The target is large ribosomal subunit protein eL30: MAPKTNKSADSINARLALVMKSGKYNIGYNSTLNSLRSGKSKLVIISSNCPPLKKSELEYYAMLSQTQVHHFSGTNRELGNACGKYFSICTLGITDAGDSDIIPSH

The starting binder is an antibody Fv: VH: QVQLVQSGAEVKKPGASVKVSCKASGYTFTNYIMNWMRQAPGQGLEWMGWIRTNPDIATYADKFQGRVTFTLDTSISTAYMELSRLRSDDTAVYYCARYPLPLDDRGFYWGQGTLVTVSS VL: DVVMTQSPLSLPVTLGQPASISCRSSQSLEDEDGDNILHWYLQKPGQSPQLLIYLASNRFSGVPDRFSGSGSGTDFTLKISRVEAEDVGVYYCMQLMEDPHTFGQGTKLEIK

In silico complex, binder last:
């Protein structure tokens, strides 16, 4: 079925690109953590090489606020690239997905 | 060896469109974002926007929104920039560029430039 | 938009003498991890820009060690300890922290 080729366009990278174009987000550990504490984050993305103590703390506060965590399979450089940034990103907090379906509806 | 080779110089009338090509070689085309810049004669550099090569998503600087379109042909590792409704102040050298990715990436490469002259 | 302001815009220098170029941004270019997303380029006459310094202070591969970058936040400096004839051209700072990507006006370095 030719219509199913949109699976590659629905990849996490494609969904992140749309968030960066039309959504709202916090880049980095500190701003993402503050967003989690204030209840504004809808999804947290953590790179595969995020330092373990930072990762554990993010997971803890995401659990407390019932915020979904996505463990990105790539490194912080790959996550930076997926977000269209020219710097590494170990943590991304998404507060508004914009046109992206990265945060499932209801 | 990374190379970005652009199409040749063009002369256009006001109101026309121009399409500049940028053929990439020496790297995995779909791993990098392609940027487009221009430089009017004797002036500084101006960023026009970028296109992500996978997925194919473009972002345009506000100044060019509605007049510029970035496209790709990934089968031949080529990016395209089309600028419509040309004005005399669009006369410039147009560059494609692949910027360095985050830390440790040494991928700074610009095309040779394409002179577009818009004369009335 | 982030405004990048370079000074001087014209820089005549005697061969073998030092040169210094300043770049100021209208907002901080420092991310939460302490990296400054500011790059320095040289455009030699008739050529495309070439990278000299990335992330404010790191020399790109093959760039002579007479080039150095420093600064953070909003104030950045490119220094050439001893100017050579091949250093002639226009120097730009560029920020990649925010869209649109923006450049300083350029500093034309000339041998006097």
């Amino acid at each position: 079925m030719a219509p199913k080729t949109n699976k590659s366009a629905d990849s996490i990278n494609a969904r992140l690109a749309l968030v960066m174009k039309s959504g709202k987000y916090n880049i980095g550990y500190n701003s993402t953590l503050n967003s989690l504490r204030s209840g504004k984050s809808k999804l947290v993305i953590i790179s595969s090489n995020c330092p373990p103590l930072k990762k554990s703390e993010l997971e803890y506060y995401a659990m407390l606020s019932q915020t979904q965590v996505h463990h990105f399979s790539g490194t912080n450089r790959e996550l930076g690239n997926a977000c269209g940034k020219y710097f590494s990103i170990c943590t991304l907090g998404i507060t508004d997905a914009g046109d992206s379906d990265i945060i499932p509806s209801h | 060896q990374v190379q970005l080779v652009q199409s040749g110089a063009e002369v256009k009338k006001p109101g026309a469109s121009v399409k500049v090509s940028c053929k990439a070689s020496g790297y995995t085309f779909t791993n990098y974002i392609m940027n487009w810049m221009r430089q009017a004669p004797g002036q500084g550099l101006e960023w026009m926007g970028w296109i992500r090569t996978n997925p194919d998503i473009a972002t345009y600087a506000d100044k060019f929104q509605g007049r510029v379109t970035f496209t790709l042909d990934t089968s031949i590792s080529t990016a395209y920039m089309e600028l419509s409704r040309l004005r005399s102040d669009d006369t410039a050298v147009y560059y494609c560029a692949r910027y360095p990715l985050p830390l440790d990436d040494r991928g700074f490469y610009w095309g040779q430039g394409t002179l577009v002259t818009v004369s009335s | 938009d982030v405004v990048m302001t370079q000074s001087p815009l014209s820089l005549p220098v005697t061969l073998g003498q030092p040169a210094s170029i300043s770049c100021r941004s209208s907002q901080s270019l420092e991310d939460e991890d302490g990296d400054n997303i500011l790059h320095w380029y040289l455009q030699k006459p008739g050529q495309s820009p070439q990278l000299l310094i990335y992330l404010a202070s790191n020399r790109f591969s093959g760039v002579p060690d007479r080039f150095s970058g420093s600064g953070s936040g909003t104030d950045f400096t490119l220094k050439i300890s001893r100017v050579e004839a091949e250093d002639v051209g226009v120097y730009y700072c560029m920020q990649l922290m925010e869209d649109p990507h923006t450049f300083g006006q350029g500093t034309k370095l000339e041998i006097k």

The site includes eL30's loop from G84 to C90, nearby G28 and T91, and helical residues A14, A17, L18, K21, Y29, N76, R77 and N81. Target residues have no prefix, while binder residues take H: (heavy) or L: (light), numbered sequentially along each chain. All structures and outcomes here come from computation rather than experiment.

Problem: H:Y99 rests against Y86, and L:E32 grazes G28, Y29 and N30. What do H:Y99→E and L:E32→D do to affinity?

Solution: They sharply reduce predicted affinity, leaving no reliable pose. Replacing an aromatic neighbour of Y86 with a charge may be costly, though neither substitution is tested alone.

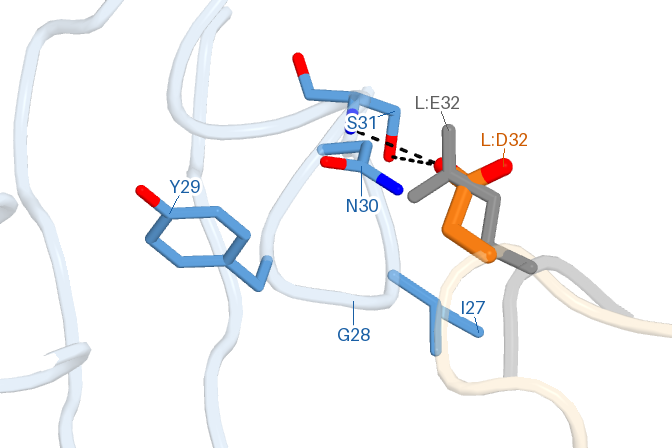
L:E32→D beside I27 through S31, with the old side chain gray, the new orange and the target blue. Only one of the repeated predictions is pictured each time, with dashes for its possible hydrogen bonds; only those that persist from model to model count as bonds in the text.

Problem: H:N35 hydrogen-bonds to Y86, and L:M97 lies against F87. Should H:N35→L with L:M97→V enhance or reduce affinity?

Solution: A large reduction is expected, and the binder's placement is uncertain. Leucine cannot supply that hydrogen bond, and valine may fall short of F87.

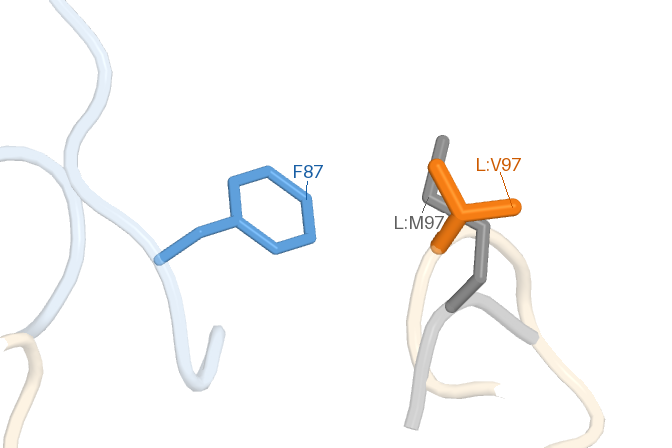
L:M97→V beside F87.

Problem: H:I33 contacts G84, H:P55 meets A14 and A17, and L:E32 skims G28 through N30. Would H:I33→Q, H:P55→M and L:E32→T hurt or help the binder's grip?

Solution: They are predicted to weaken it. Without a dependable pose, the cause stays open.

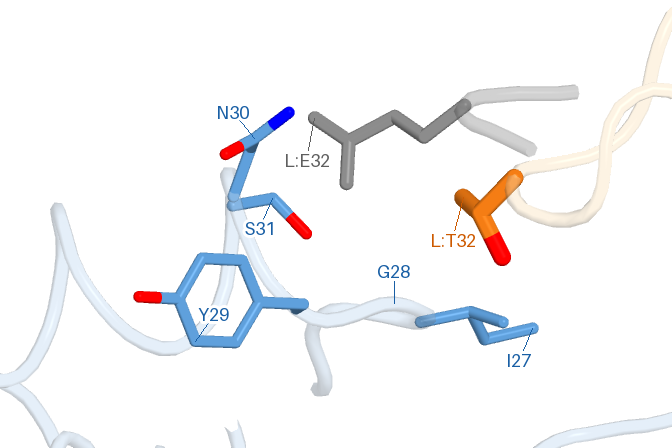
L:E32→T beside I27 through S31.

Problem: H:I33 touches G84, H:I57 covers A17, L18 and K21, and L:L96 meets Y86. Are H:I33→L, H:I57→V and L:L96→F cause for worry or hope?

Solution: Worry, as binding is predicted to worsen greatly. No trustworthy pose emerges, but since all three remain hydrophobic, shape may be the trouble.

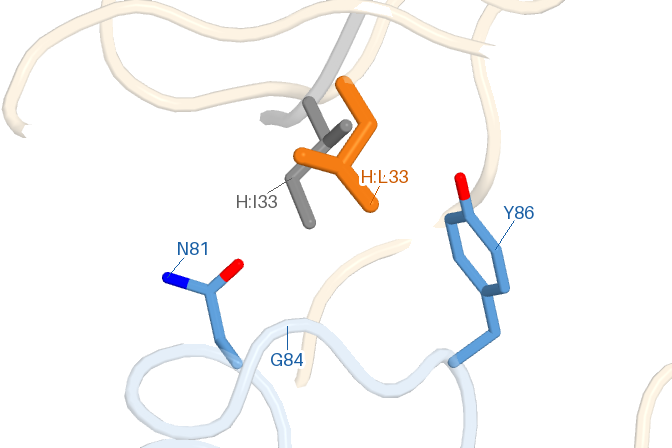
H:I33→L beside N81, G84 and Y86.

Problem: H:I33 sits against G84, and H:P102 against R77, Y86 and F87. Is binding lost or gained with H:I33→K and H:P102→L?

Solution: Predicted binding is gained, so this candidate becomes the parent sequence, the base for further substitutions. H:K33 hydrogen-bonds to the G84 backbone and to Y86, which it also lies against, while H:L102 meets R77, N81 and F87. Together these may outweigh the lost hydrogen bonds from H:N35 to Y86 and H:R52 to A82, and the lost L:H101 contact with Y86.

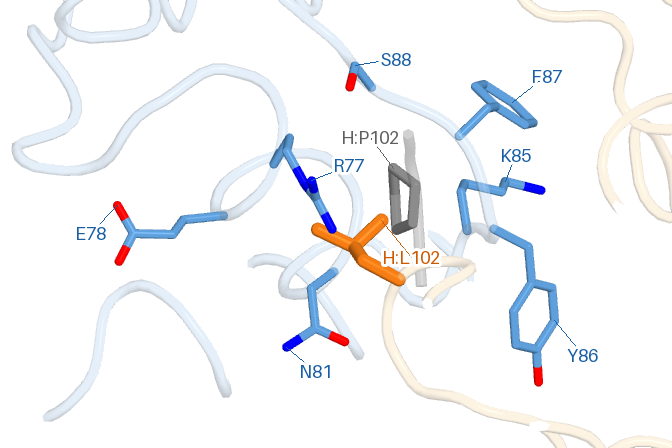
H:P102→L among R77, E78, N81 and K85 through S88.

Problem: H:P100 brushes Y86, while H:N54 and L:D99 make no lasting target contact. If only improvements are worth keeping, does a candidate with H:N54→G, H:P100→D and L:D99→E qualify?

Solution: It qualifies; computed binding goes up, making it the parent sequence. Of the new residues, only H:G54 reaches the target, grazing A14. L:H101 regains Y86, but H:I57 leaves L18 and H:A58 loses its backbone hydrogen bond to K21. These contacts do not readily explain the gain.

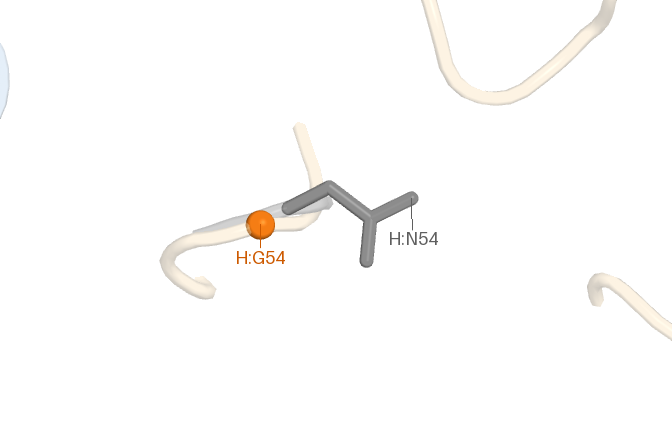
H:N54→G, with no target residue close enough to draw.

Problem: H:Y99 leans on Y86, and L:N36 has no regular target partner. What do H:Y99→M and L:N36→S do to affinity?

Solution: They raise predicted affinity and enter the parent sequence. H:M99 only brushes Y86, and L:S36 stays out of contact. A flexible, nonpolar side chain may give Y86 more room.

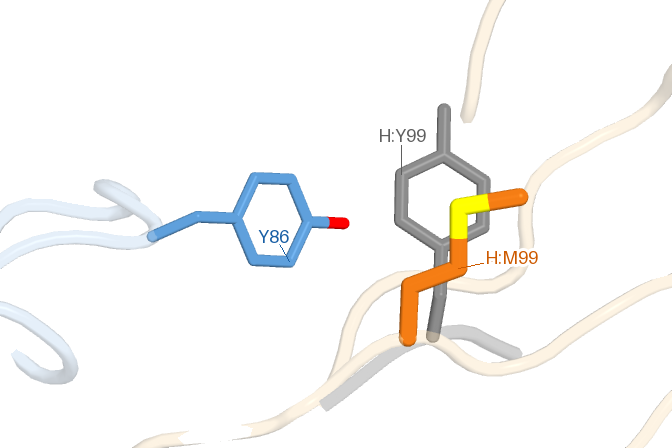
H:Y99→M beside Y86.

Problem: H:P55 now covers A14, A17 and L18, and L:D31 touches F87. Should H:P55→A with L:D31→S enhance or reduce affinity?

Solution: Neither is expected, so the parent sequence stays. H:A55 lets go of the helix, while L:S31 keeps F87. Added packing of H:K33 against G84 and the restored H:A58 bond to K21 may compensate.

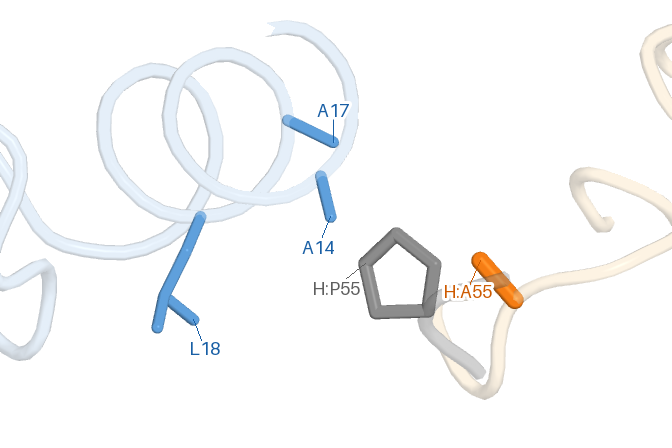
H:P55→A beside A14, A17 and L18.

Problem: H:M99 skims Y86, and L:H101 rests against it. Would H:M99→L and L:H101→F hurt or help the grip?

Solution: They improve the modelled grip and join the parent sequence. Both new residues nestle against Y86, suggesting that its ring suits nonpolar surroundings.

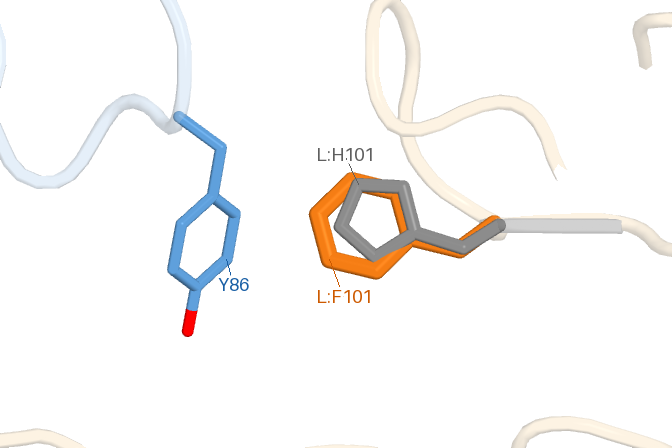
L:H101→F beside Y86.

Problem: H:I57 contacts A17 and K21, and L:I37 contacts F87. Should H:I57→D and L:I37→L worry or encourage us?

Solution: They should worry us, since predicted binding falls steeply. L:L37 keeps F87, but H:D57 only grazes its partners and H:P55 loses A14 and L18. Although H:R52 gains a bond to N81 and H:L102 reaches E78, a short, charged aspartate probably fits this largely nonpolar helix face poorly.

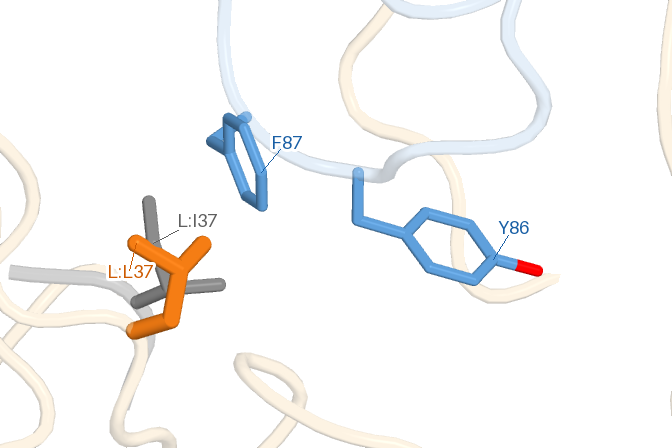
L:I37→L beside Y86 and F87.

Problem: H:L103 touches N81, H:F108 has no persistent target contact, and L:D33 hydrogen-bonds to N76. Is binding lost or gained with H:L103→I, H:F108→D and L:D33→N?

Solution: A gain is predicted, and the parent sequence takes all three. H:I103 keeps N81, H:D108 stays clear, and L:N33 retains the N76 bond while reaching S88. L:D31 also settles against S88, and L:E32 against C90, hydrogen-bonding to its backbone. A better-seated light-chain loop may explain the gain.

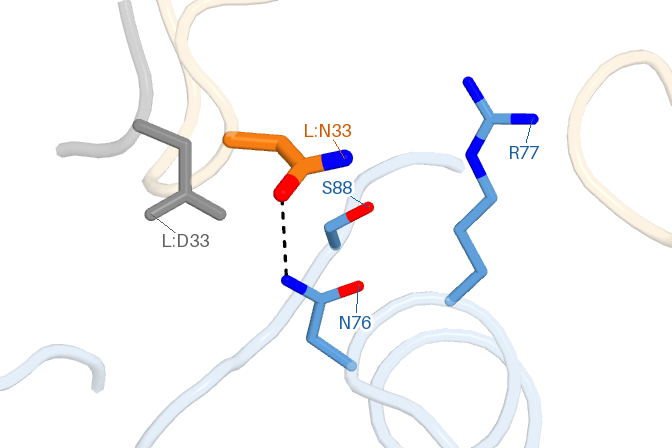
L:D33→N beside N76, R77 and S88.

Problem: L:N33 engages N76 and S88, and L:I37 meets F87. Does L:N33→Y with L:I37→V qualify as an improvement?

Solution: It does not; computed binding goes down. L:Y33 keeps its partners and bonds to the C90 backbone, and L:V37 retains F87. However, L:D31 loses its packing and backbone bond with S88, and L:E32 its bond to T91. The bulky ring may displace its neighbours.

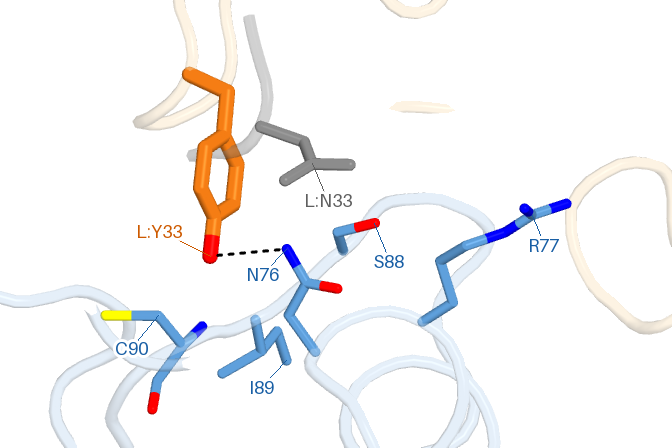
L:N33→Y among N76, R77, S88, I89 and C90.

Problem: H:K33 bonds to the G84 backbone and lies against Y86, while L:D35 forms a salt bridge with R77. What do H:K33→Q and L:D35→W do to affinity?

Solution: They greatly reduce predicted affinity, with no credible pose. Tryptophan cannot form the salt bridge and glutamine lacks lysine's reach and charge, so either could contribute.

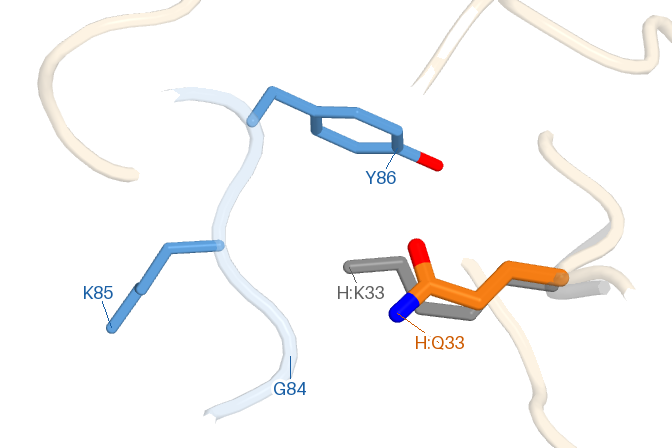
H:K33→Q beside G84, K85 and Y86, with the variant laid onto the parent's pose.

Problem: H:L102 contacts R77, Y86 and F87, L:D35 pairs with R77, and L:L96 touches Y86. Should H:L102→K, L:D35→E and L:L96→P enhance or reduce affinity?

Solution: A large reduction is expected. L:P96 keeps Y86, but H:K102 merely skims R77 and N81, the salt bridge disappears, and L:D31 loses F87 and its S88 backbone bond. Lysine may be repelled by R77, and the longer glutamate may be poorly placed to pair with it.

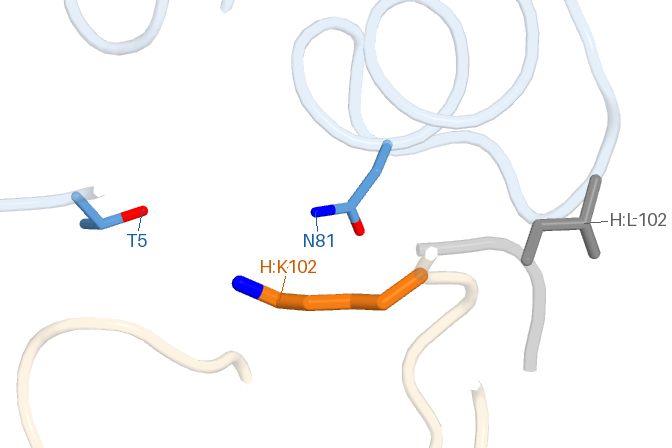
H:L102→K near T5 and N81, with the old binder laid onto the new pose.

Problem: H:D56 has no stable target contact, H:L102 meets R77, Y86 and F87, and H:I103 touches N81. Would H:D56→G, H:L102→P and H:I103→L hurt or help the grip?

Solution: They weaken the modelled grip severely. H:P102 disengages and H:L103 shifts to R77. H:R52 gains A17 and A82, but H:K33 loses its G84 bond and H:P55 leaves A17 and L18. Proline at H:102 does reach the target in the starting design, so its fit probably depends on the surrounding sequence.

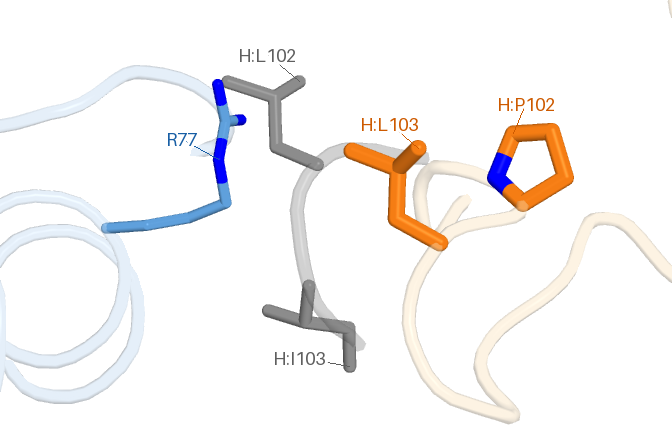
H:L102→P and H:I103→L near R77, with the old binder laid onto the new pose.

The best design is the parent sequence completed by H:L103→I, H:F108→D and L:D33→N: VH: QVQLVQSGAEVKKPGASVKVSCKASGYTFTNYKMNWMRQAPGQGLEWMGWIRTGPDIATYADKFQGRVTFTLDTSISTAYMELSRLRSDDTAVYYCARLDLLIDDRGDYWGQGTLVTVSS VL: DVVMTQSPLSLPVTLGQPASISCRSSQSLEDENGDSILHWYLQKPGQSPQLLIYLASNRFSGVPDRFSGSGSGTDFTLKISRVEAEDVGVYYCMQLMEEPFTFGQGTKLEIK

It also carries H:I33→K, H:N54→G, H:Y99→L, H:P100→D, H:P102→L, L:N36→S, L:D99→E and L:H101→F. It is predicted to bind far better than the start, with a confidently modelled interface.

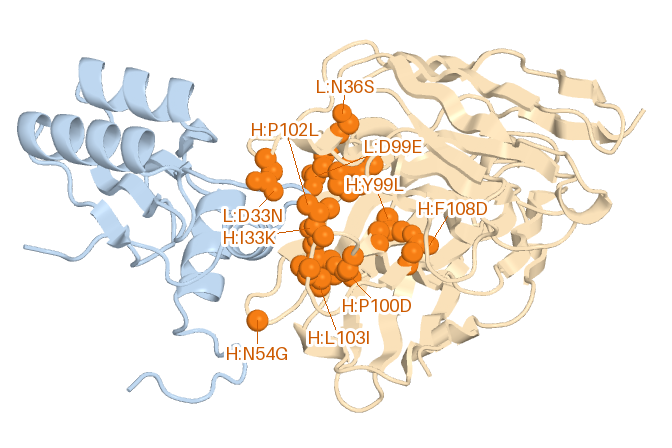
The final complex, with the target pale blue, the binder pale orange and side chains that differ from the start as orange spheres.

The predictions favor nonpolar side chains around the target's aromatic pair: H:L99, L:L96 and L:F101 at Y86, L:I37 and L:M97 at F87, and H:L102 spanning both. H:P55 and H:I57 cover the helix around A17, and H:I103 meets N81. Around this core they favor hydrogen bonds from H:K33 to G84, H:N35 to Y86, L:D31 to S88, L:N33 to N76, and L:E32 to the backbones of Y29, C90 and T91, plus the L:D35 salt bridge with R77.

Because substitutions come in groups, single-position lessons remain tentative. The predictions lean against charges at H:57, H:99 and H:102, bulky rings at L:33, L:35 and L:96, and changes that remove the polar links to G84 and R77.